A binder for this site on the phosphohistidine phosphatase SixA, from Gammaproteobacteria, faces two kinds of chemistry at once. A cluster of positively charged arginines lies among loops that expose tyrosine, valine and proline, with acidic side chains close by.

Target sequence: MLIYLLRHGDAPYSGMVGERSLSAEGKNDLESVLSQHRTELSGLALVLCSPVLRARQTMTVLAETLNYQGPLLFDDALRPESSVAAVESRVGSMTEETVLLLSHQPLIGKILEYLTDRTGLGWSMTTSSLACLDVTVFSRGCAELKWLTTPEPG

Starting design, a helical minibinder of 93 residues: GIESYKKQIIDAFSQEKHKAMAKLFLDGINAQIKALIEAGAPDAAVQELARIFKDDMIEFITDNIRDRKRAERATALTDNYITAVISYYRALQ

The two are predicted to dock like this:
């Protein structure tokens, strides 16, 4: 099973609660990162997305960039405060060959560290970063990191 | 109380720009919870606002506090701050 981990794009902090939207830079970075893997991502079977606005806006960019018309589910398991156990419960019964998880720090970094058993690797998940994991079973250390793509510095 | 939690959360950041942003977040949520409770909003609406705030704040903490123990403590203090703010304005009604 391939699991893709996508962190939402740049969404600047304003000090106002709950309304962070993607920046133009965040959208451009997402387009760049997703386009680098377009051929591979054309086979995506499912997207699970956090319901948070910046994640939903990232999903719109993903859908437009890849012309993605496949299944899309929103799930609270992908919110920033959620746990690896909640994600395992959501994904562990899936039969899809490829799934993309669209999420946030700290959760997305915890998933990456858990599946690879590589402490500190989760810090690599900056905004607009995309990781590909070859998952034998959703358990600690039972996945291989195939690649991790971050936006290029401007 | 509320001011003690606020001070401890802000003090967990090392850079002045991050301290200033944390202060804006904490003052902003206090004012918004006050406004909702004074308007007689349902408890569910207050709890949803708190959840939206915590989603933002925990990600801000994670990005800007590289010490795992300090970040986890600041996250826990944020929960305490929100609980104390809600309790304070509820008691005033």
């Amino acid at each position: 099973m391939l699991i893709y981990l996508l962190r939402h794009g740049d969404a600047p902090y304003s000090g106002m609660v709950g309304e962070r939207s993607l920046s133009a830079e965040g959208k451009n970075d997402l387009e760049s990162v997703l386009s680098q893997h377009r051929t591979e991502l054309s086979g995506l079977a499912l997207v699970l997305c956090s319901p948070v606005l910046r994640a939903r806006q990232t999903m719109t960019v993903l859908a437009e960039t890849l012309n993605y018309q496949g299944p899309l589910l929103f799930d609270d398991a992908l919110r920033p405060e959620s746990s690896v156990a909640a994600v395992e419960s959501r994904v562990g019964s899936m039969t899809e060959e490829t799934v993309l998880l669209l999420s946030h720090q700290p959760l997305i970094g915890k998933i990456l560290e858990y599946l690879t058993d590589r402490t500190g690797l989760g810090w690599s998940m900056t905004t607009s970063s995309l990781a590909c994991l070859d998952v034998t079973v959703f358990s600690r250390g039972c996945a291989e990191l195939k690649w991790l793509t971050t936006p290029e510095p401007g | 109380g509320i001011e003690s939690y606020k001070k401890q959360i802000i003090d967990a950041f090392s850079q002045e720009k991050h301290k200033a942003m944390a202060k804006l977040f904490l003052d902003g949520i206090n004012a918004q919870i006050k406004a909702l409770i004074e308007a007689g909003a349902p408890d569910a609406a207050v709890q949803e606002l708190a959840r939206i705030f915590k989603d933002d704040m925990i990600e801000f903490i994670t990005d800007n506090i590289r010490d795992r123990k300090r970040a986890e403590r600041a996250t826990a203090l944020t929960d305490n701050y929100i609980t104390a703010v809600i309790s304070y304005y509820r008691a005033l009604q």

All structures and binding effects here are computed predictions, not laboratory measurements. Each design is compared with the parent sequence, meaning the best one so far.

## Design 1

The mutations are p.Asp55Lys+p.Arg68Leu. Binder Asp55, in helix 3, forms a salt bridge with target Arg79, touches Pro80 and makes a backbone hydrogen bond to Arg54. Binder Arg68, in helix 4, pairs with target Glu113.

With these changes, predicted affinity falls sharply, and the parent stays. The binder cannot be placed reliably. Lysine may be repelled by the nearby arginines, but the loss of Arg68 could also contribute.

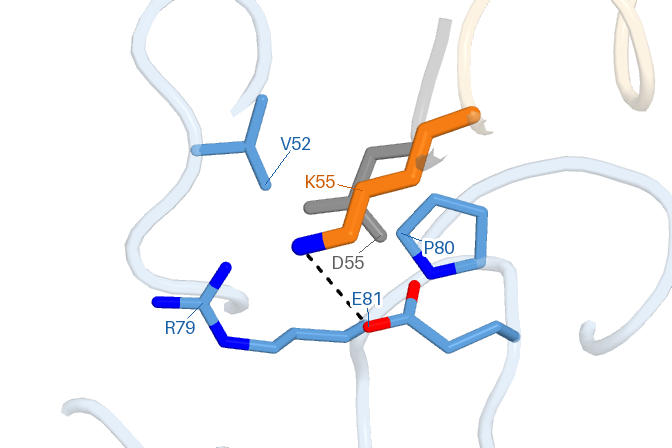
The p.Asp55Lys site, with the old side chain in gray, the new one in orange and target Val52, Arg79, Pro80 and Glu81 in blue. Dashes in these pictures mark polar contacts in a single prediction; the discussion ignores those that don't recur across predictions.

## Design 2

Mutation p.Leu49Tyr enlarges a helix 3 residue that only grazes target Val17.

The predicted binding verdict is steady, and the mutation is not kept. Tyrosine rests more fully against Val17, but the added contact brings no evident benefit.

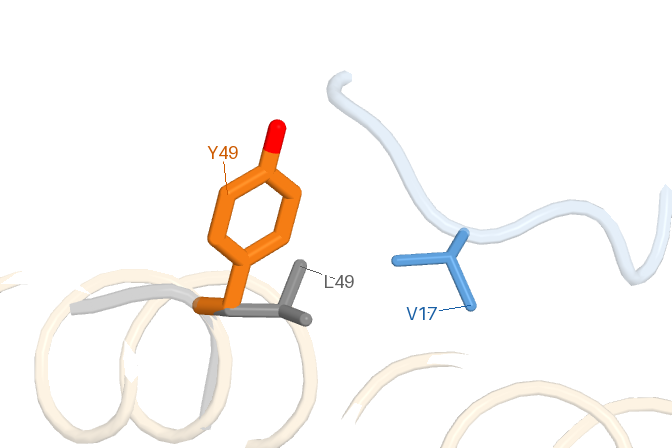
Mutation p.Leu49Tyr beside target Val17.

## Design 3

In p.Gly28Trp+p.Asp63Tyr, aromatic rings replace a helix 2 glycine that skims target Val17 and a helix 3 aspartate that pairs with target Arg7.

The combination appears to impair modelled binding severely and is dropped. No dependable bound arrangement emerges. Tryptophan may crowd the Val17 loop, or the charge pair with Arg7 may be missed.

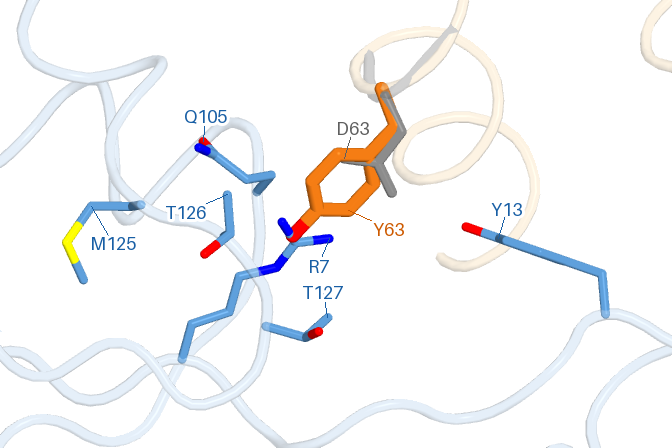
Mutation p.Asp63Tyr, overlaid on the parent's pose, near target Arg7, Tyr13 and Gln105.

## Design 4

Next comes p.Met21Ile+p.Glu59Tyr. Binder Met21, in helix 2, lies against target Tyr13. Binder Glu59, in helix 3, forms salt bridges with target Arg7, Arg20 and Arg54, and hydrogen bonds with His8 and the Gln105 backbone.

In this variant, the predicted interaction is greatly weakened, so the parent stands. The binder's position is uncertain. A bulky, neutral ring probably cannot replace a carboxylate among arginines, although the change at 21 may share the blame.

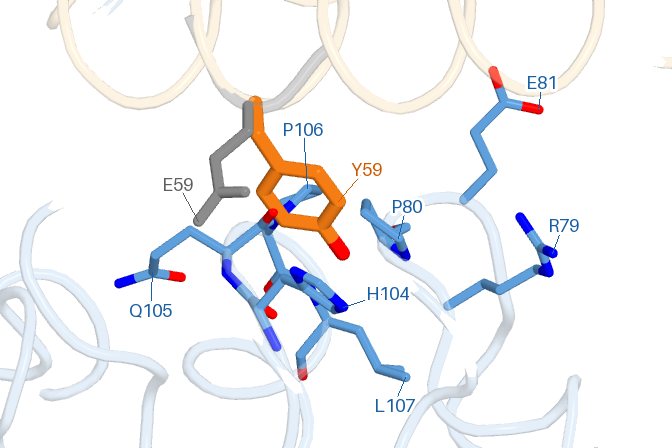
Mutation p.Glu59Tyr, overlaid on the parent's pose, with target residues including His104, Gln105 and Pro106.

## Design 5

Mutation p.Phe60Val alters a helix 3 residue that leans on target Tyr13 and makes a backbone hydrogen bond to it.

The prediction flags an affinity loss, and valine is not adopted. It loses Tyr13 and only brushes target Arg20. Binder Asp56 also loses its salt bridge to Arg20, while binder Glu59 gains contact with target His104. A ring at 60 may help seat this stretch of helix.

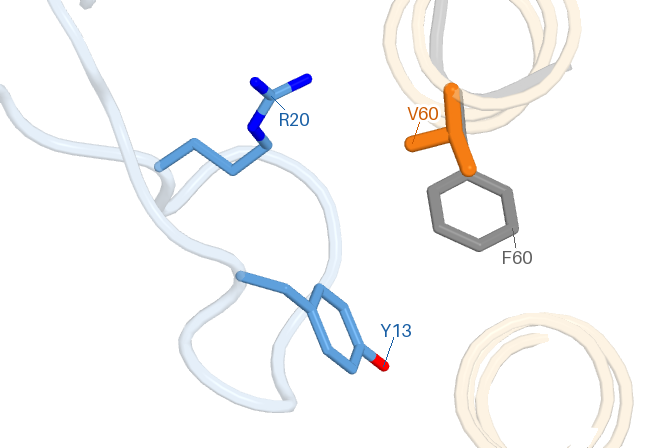
Mutation p.Phe60Val with target Tyr13 and Arg20.

## Design 6

Mutation p.Arg51Gln neutralizes a helix 3 residue that pairs with target Asp76 but also lies against the like-charged Arg79.

So modified, the binder holds steady in predicted affinity, and the parent is retained. Glutamine hydrogen-bonds to target Glu81, while binder Asp55 and Thr62 reach target Val52 and Trp123, respectively. Losing an attraction and a repulsion together may roughly cancel out.

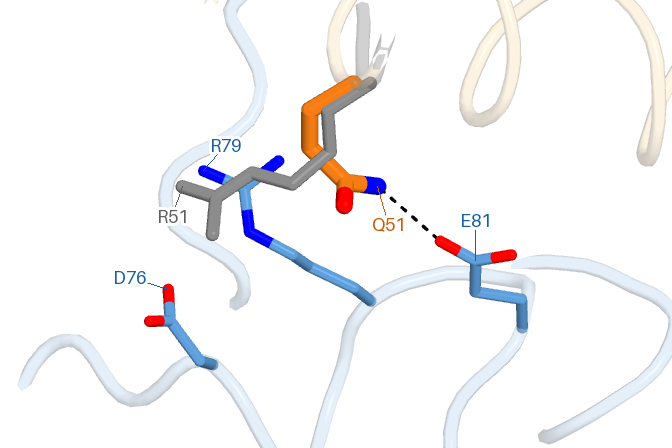
Mutation p.Arg51Gln among target Asp76, Arg79 and Glu81.

## Design 7

Mutation p.Asp55Trp puts a large aromatic group in place of the helix 3 acid that contacts target Arg54, Arg79 and Pro80.

The computed verdict on binding is much improved, and this becomes the parent sequence. Tryptophan lies across target Pro80, Glu81 and Pro106. Its broad ring plausibly buries enough proline surface to outweigh the lost salt bridge.

Other contacts shift too. Binder Arg51 trades target Asp76 for Glu81, which binder Ile58 no longer touches, and binder Gln32 and Ile52 gain contact with target Met16 and Val17, respectively.

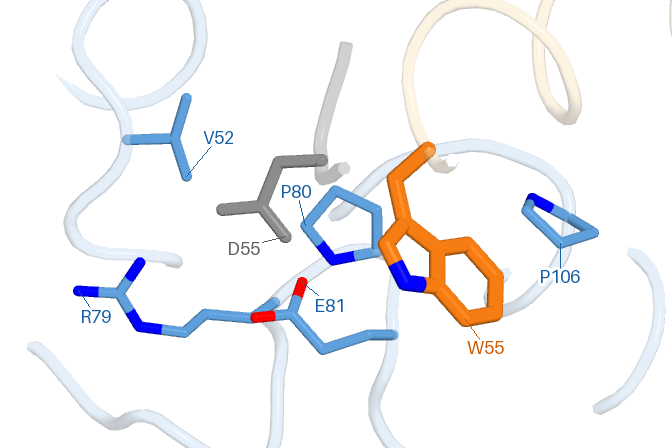
Mutation p.Asp55Trp with target Val52, Arg79, Pro80, Glu81 and Pro106.

## Design 8

Mutation p.Trp55Phe sets a smaller ring where tryptophan spans target Pro80, Glu81 and Pro106.

This appears to impair predicted binding greatly, so tryptophan stays. Phenylalanine keeps Pro80 and Glu81 but misses Pro106. Elsewhere, binder Phe25 gains contact with target Gly15, and binder Thr62 loses a backbone hydrogen bond to target Trp123. The likely lesson is that position 55 needs reach as well as a nonpolar face.

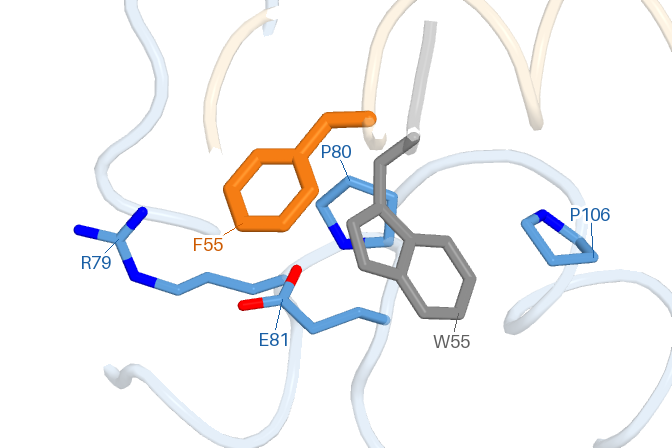
Mutation p.Trp55Phe with target Arg79, Pro80, Glu81 and Pro106.

## Design 9

The pair p.Trp55Met+p.Asp56Tyr changes neighbors in helix 3. Binder Trp55 covers the target's proline patch, and binder Asp56 forms salt bridges with target Arg20 and Arg54.

The modelled interaction is much weaker in this variant, which is set aside. No trustworthy complex is predicted. Reduced proline coverage and a missing negative charge are both plausible causes.

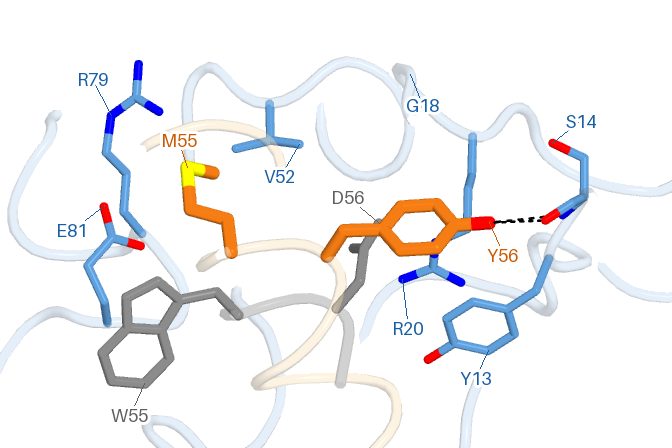
Mutations p.Trp55Met+p.Asp56Tyr with target residues including Tyr13, Arg20, Arg79 and Glu81.

## Design 10

The mutations are p.Ile29Phe+p.Phe60Tyr. Binder Ile29, in helix 2, touches target Val17, while binder Phe60 has no consistent target contact in the current parent.

The prediction flags an affinity gain, and both mutations enter the parent sequence. Phe29 stays against Val17, and Tyr60 rests on target Tyr13 with a backbone hydrogen bond to it. Binder Asp56 also gains a backbone bond to Tyr13, and binder Ile52 meets target Gly18, though the bond from binder Thr62 to target Trp123 is lost. A closer fit along the Tyr13 loop may explain the gain, but neither mutation can be credited alone.

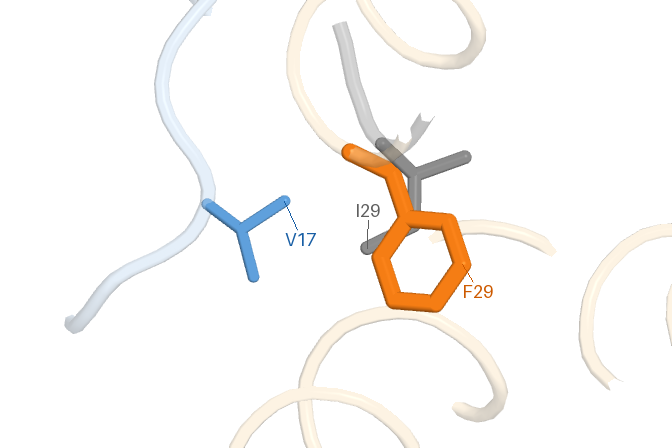
Mutation p.Ile29Phe beside target Val17.

## Design 11

In p.Glu59Ser+p.Arg66Tyr, serine replaces the glutamate that engages target Arg7, His8, Arg20 and Arg54. Tyrosine replaces a binder loop arginine lying against target Trp123.

Expected affinity falls steeply with these changes, and neither is kept. Tyr66 still touches Trp123, but Ser59 scarcely reaches target Arg7 and Gln105. Binder Phe25 loses target Val17, and binder Asp56 loses its bond to target Tyr13. The missing salt bridges are the likeliest cause, though serine is not tested alone.

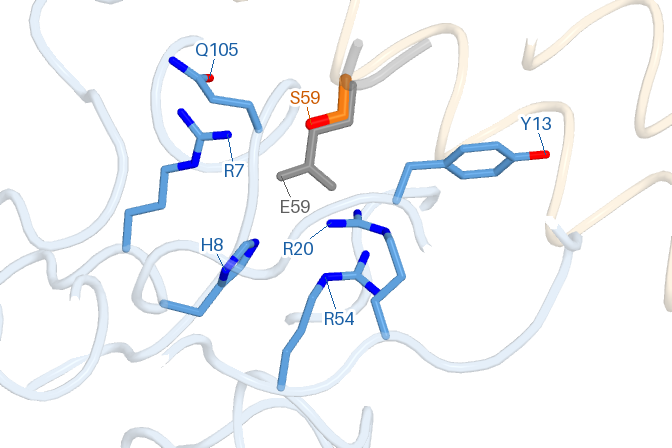
Mutation p.Glu59Ser with target Arg7, His8, Tyr13, Arg20, Arg54 and Gln105.

## Design 12

The pair p.Phe25Val+p.Glu59Met replaces a helix 2 ring touching target Tyr13 and Val17, along with the glutamate in the arginine cluster.

The predicted binding verdict is much worse, leaving the parent in place. Val25 retains only Tyr13, and Met59 makes glancing contact with target Arg7, Arg20 and Gln105. Binder Asp56 loses its salt bridge to target Arg54, and binder Tyr60 its hydrogen bond to Tyr13. Methionine is about as long as glutamate, which suggests that charge matters here, although the smaller residue at 25 may also hurt.

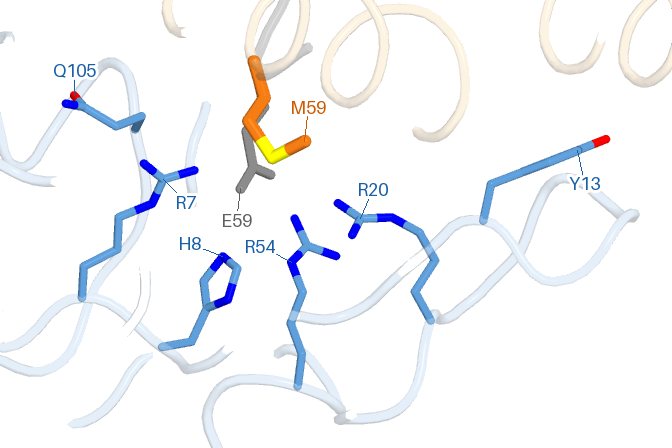
Mutation p.Glu59Met with target Arg7, His8, Tyr13, Arg20, Arg54 and Gln105.

## Design 13

The mutations p.Leu24Gln+p.Ile58Val affect a helix 2 leucine against target Gly15 and a helix 3 isoleucine against target Pro106.

They appear to have little effect on computed binding and are not carried forward. Gln24 only skims Gly15, Val58 still meets Pro106, and binder Thr62 regains its backbone bond to target Trp123. Valine seems large enough for this contact, and the Gly15 contact may be peripheral.

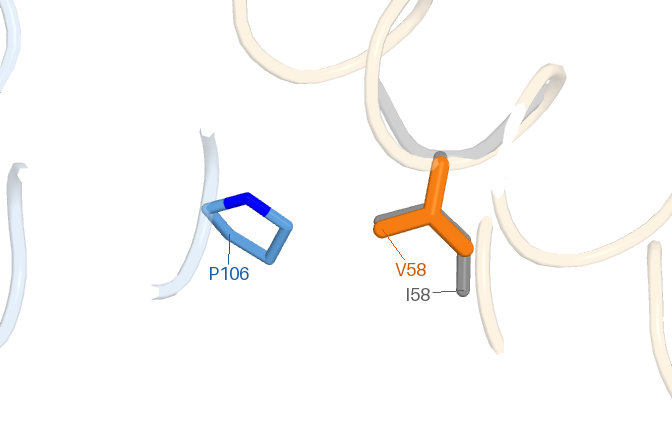
Mutation p.Ile58Val beside target Pro106.

## Design 14

Mutation p.Leu49Ile changes the branching of a helix 3 side chain that now sits against target Val17.

The prediction flags essentially no change in affinity, so leucine remains. Isoleucine makes the same contact, consistent with a position tolerant of different shapes.

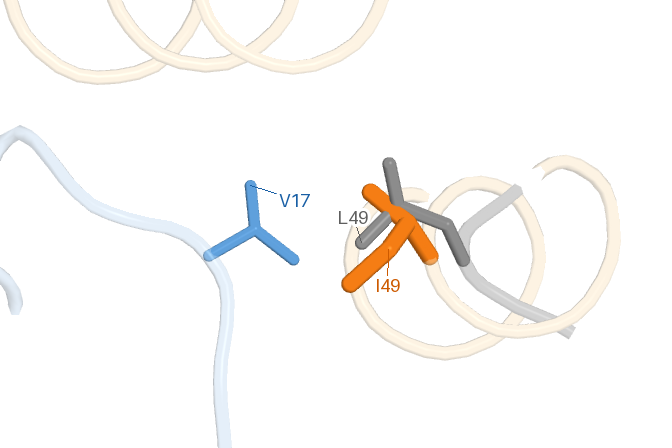
Mutation p.Leu49Ile beside target Val17.

## Design 15

The mutations are p.Gln32Trp+p.Trp55Lys. Binder Gln32, in helix 2, touches target Met16 and Val17 and hydrogen-bonds to the Val17 backbone. Binder Trp55 covers target Pro80, Glu81 and Pro106.

In this variant, the predicted interaction is severely weakened, and the parent is kept. The binder has no reliable placement. Lysine would give up the broad ring and bring positive charge near target Arg79, while tryptophan at 32 might crowd the loop.

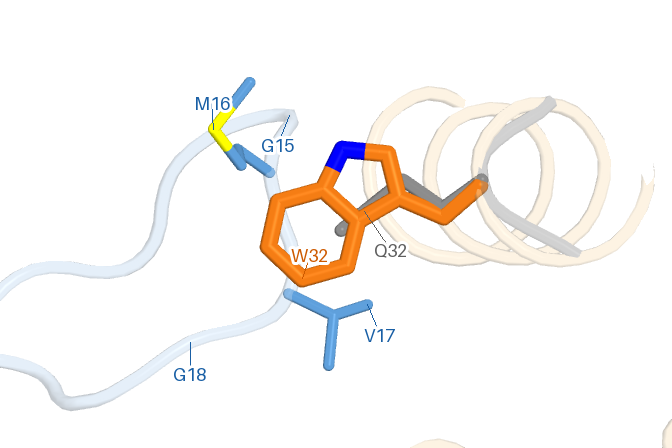
Mutation p.Gln32Trp, overlaid on the parent's pose, with target Gly15, Met16, Val17 and Gly18.

## What the predictions favor

The best sequence is design 10, which carries p.Ile29Phe+p.Asp55Trp+p.Phe60Tyr. It is predicted to bind far better than the start, with a confidently modelled interface.

Final sequence: GIESYKKQIIDAFSQEKHKAMAKLFLDGFNAQIKALIEAGAPDAAVQELARIFKWDMIEYITDNIRDRKRAERATALTDNYITAVISYYRALQ

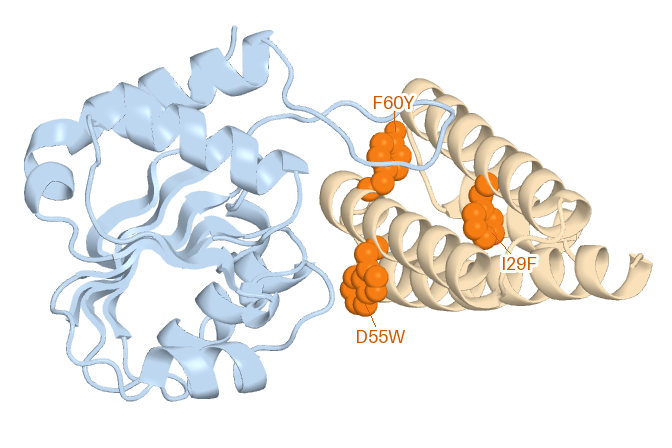
The final complex, with the target in pale blue, the binder in pale orange and side chains that differ from the start as orange spheres.

The predictions favor acids facing the target's arginine cluster: glutamate at binder position 59, supported by aspartates at 56 and 63. Every design that removes one is predicted to bind far worse, although each also carries another mutation. At binder position 55 they favor tryptophan, broad enough to span target Pro80 and Pro106, and this is the clearest gain from a single mutation.

Along the target's Tyr13 to Gly18 loop, the favored binder has aromatic rings at 25, 29 and 60 and a hydrogen-bonding glutamine at 32. Of these, only position 60 is varied alone. Binder positions 24, 49, 51 and 58 tolerate the substitutions tried.

The predictions argue against neutralizing the acids at 56, 59 and 63, shrinking the side chain at 55 or 60 and, less conclusively, placing lysine at 55 or tryptophan at 28 or 32.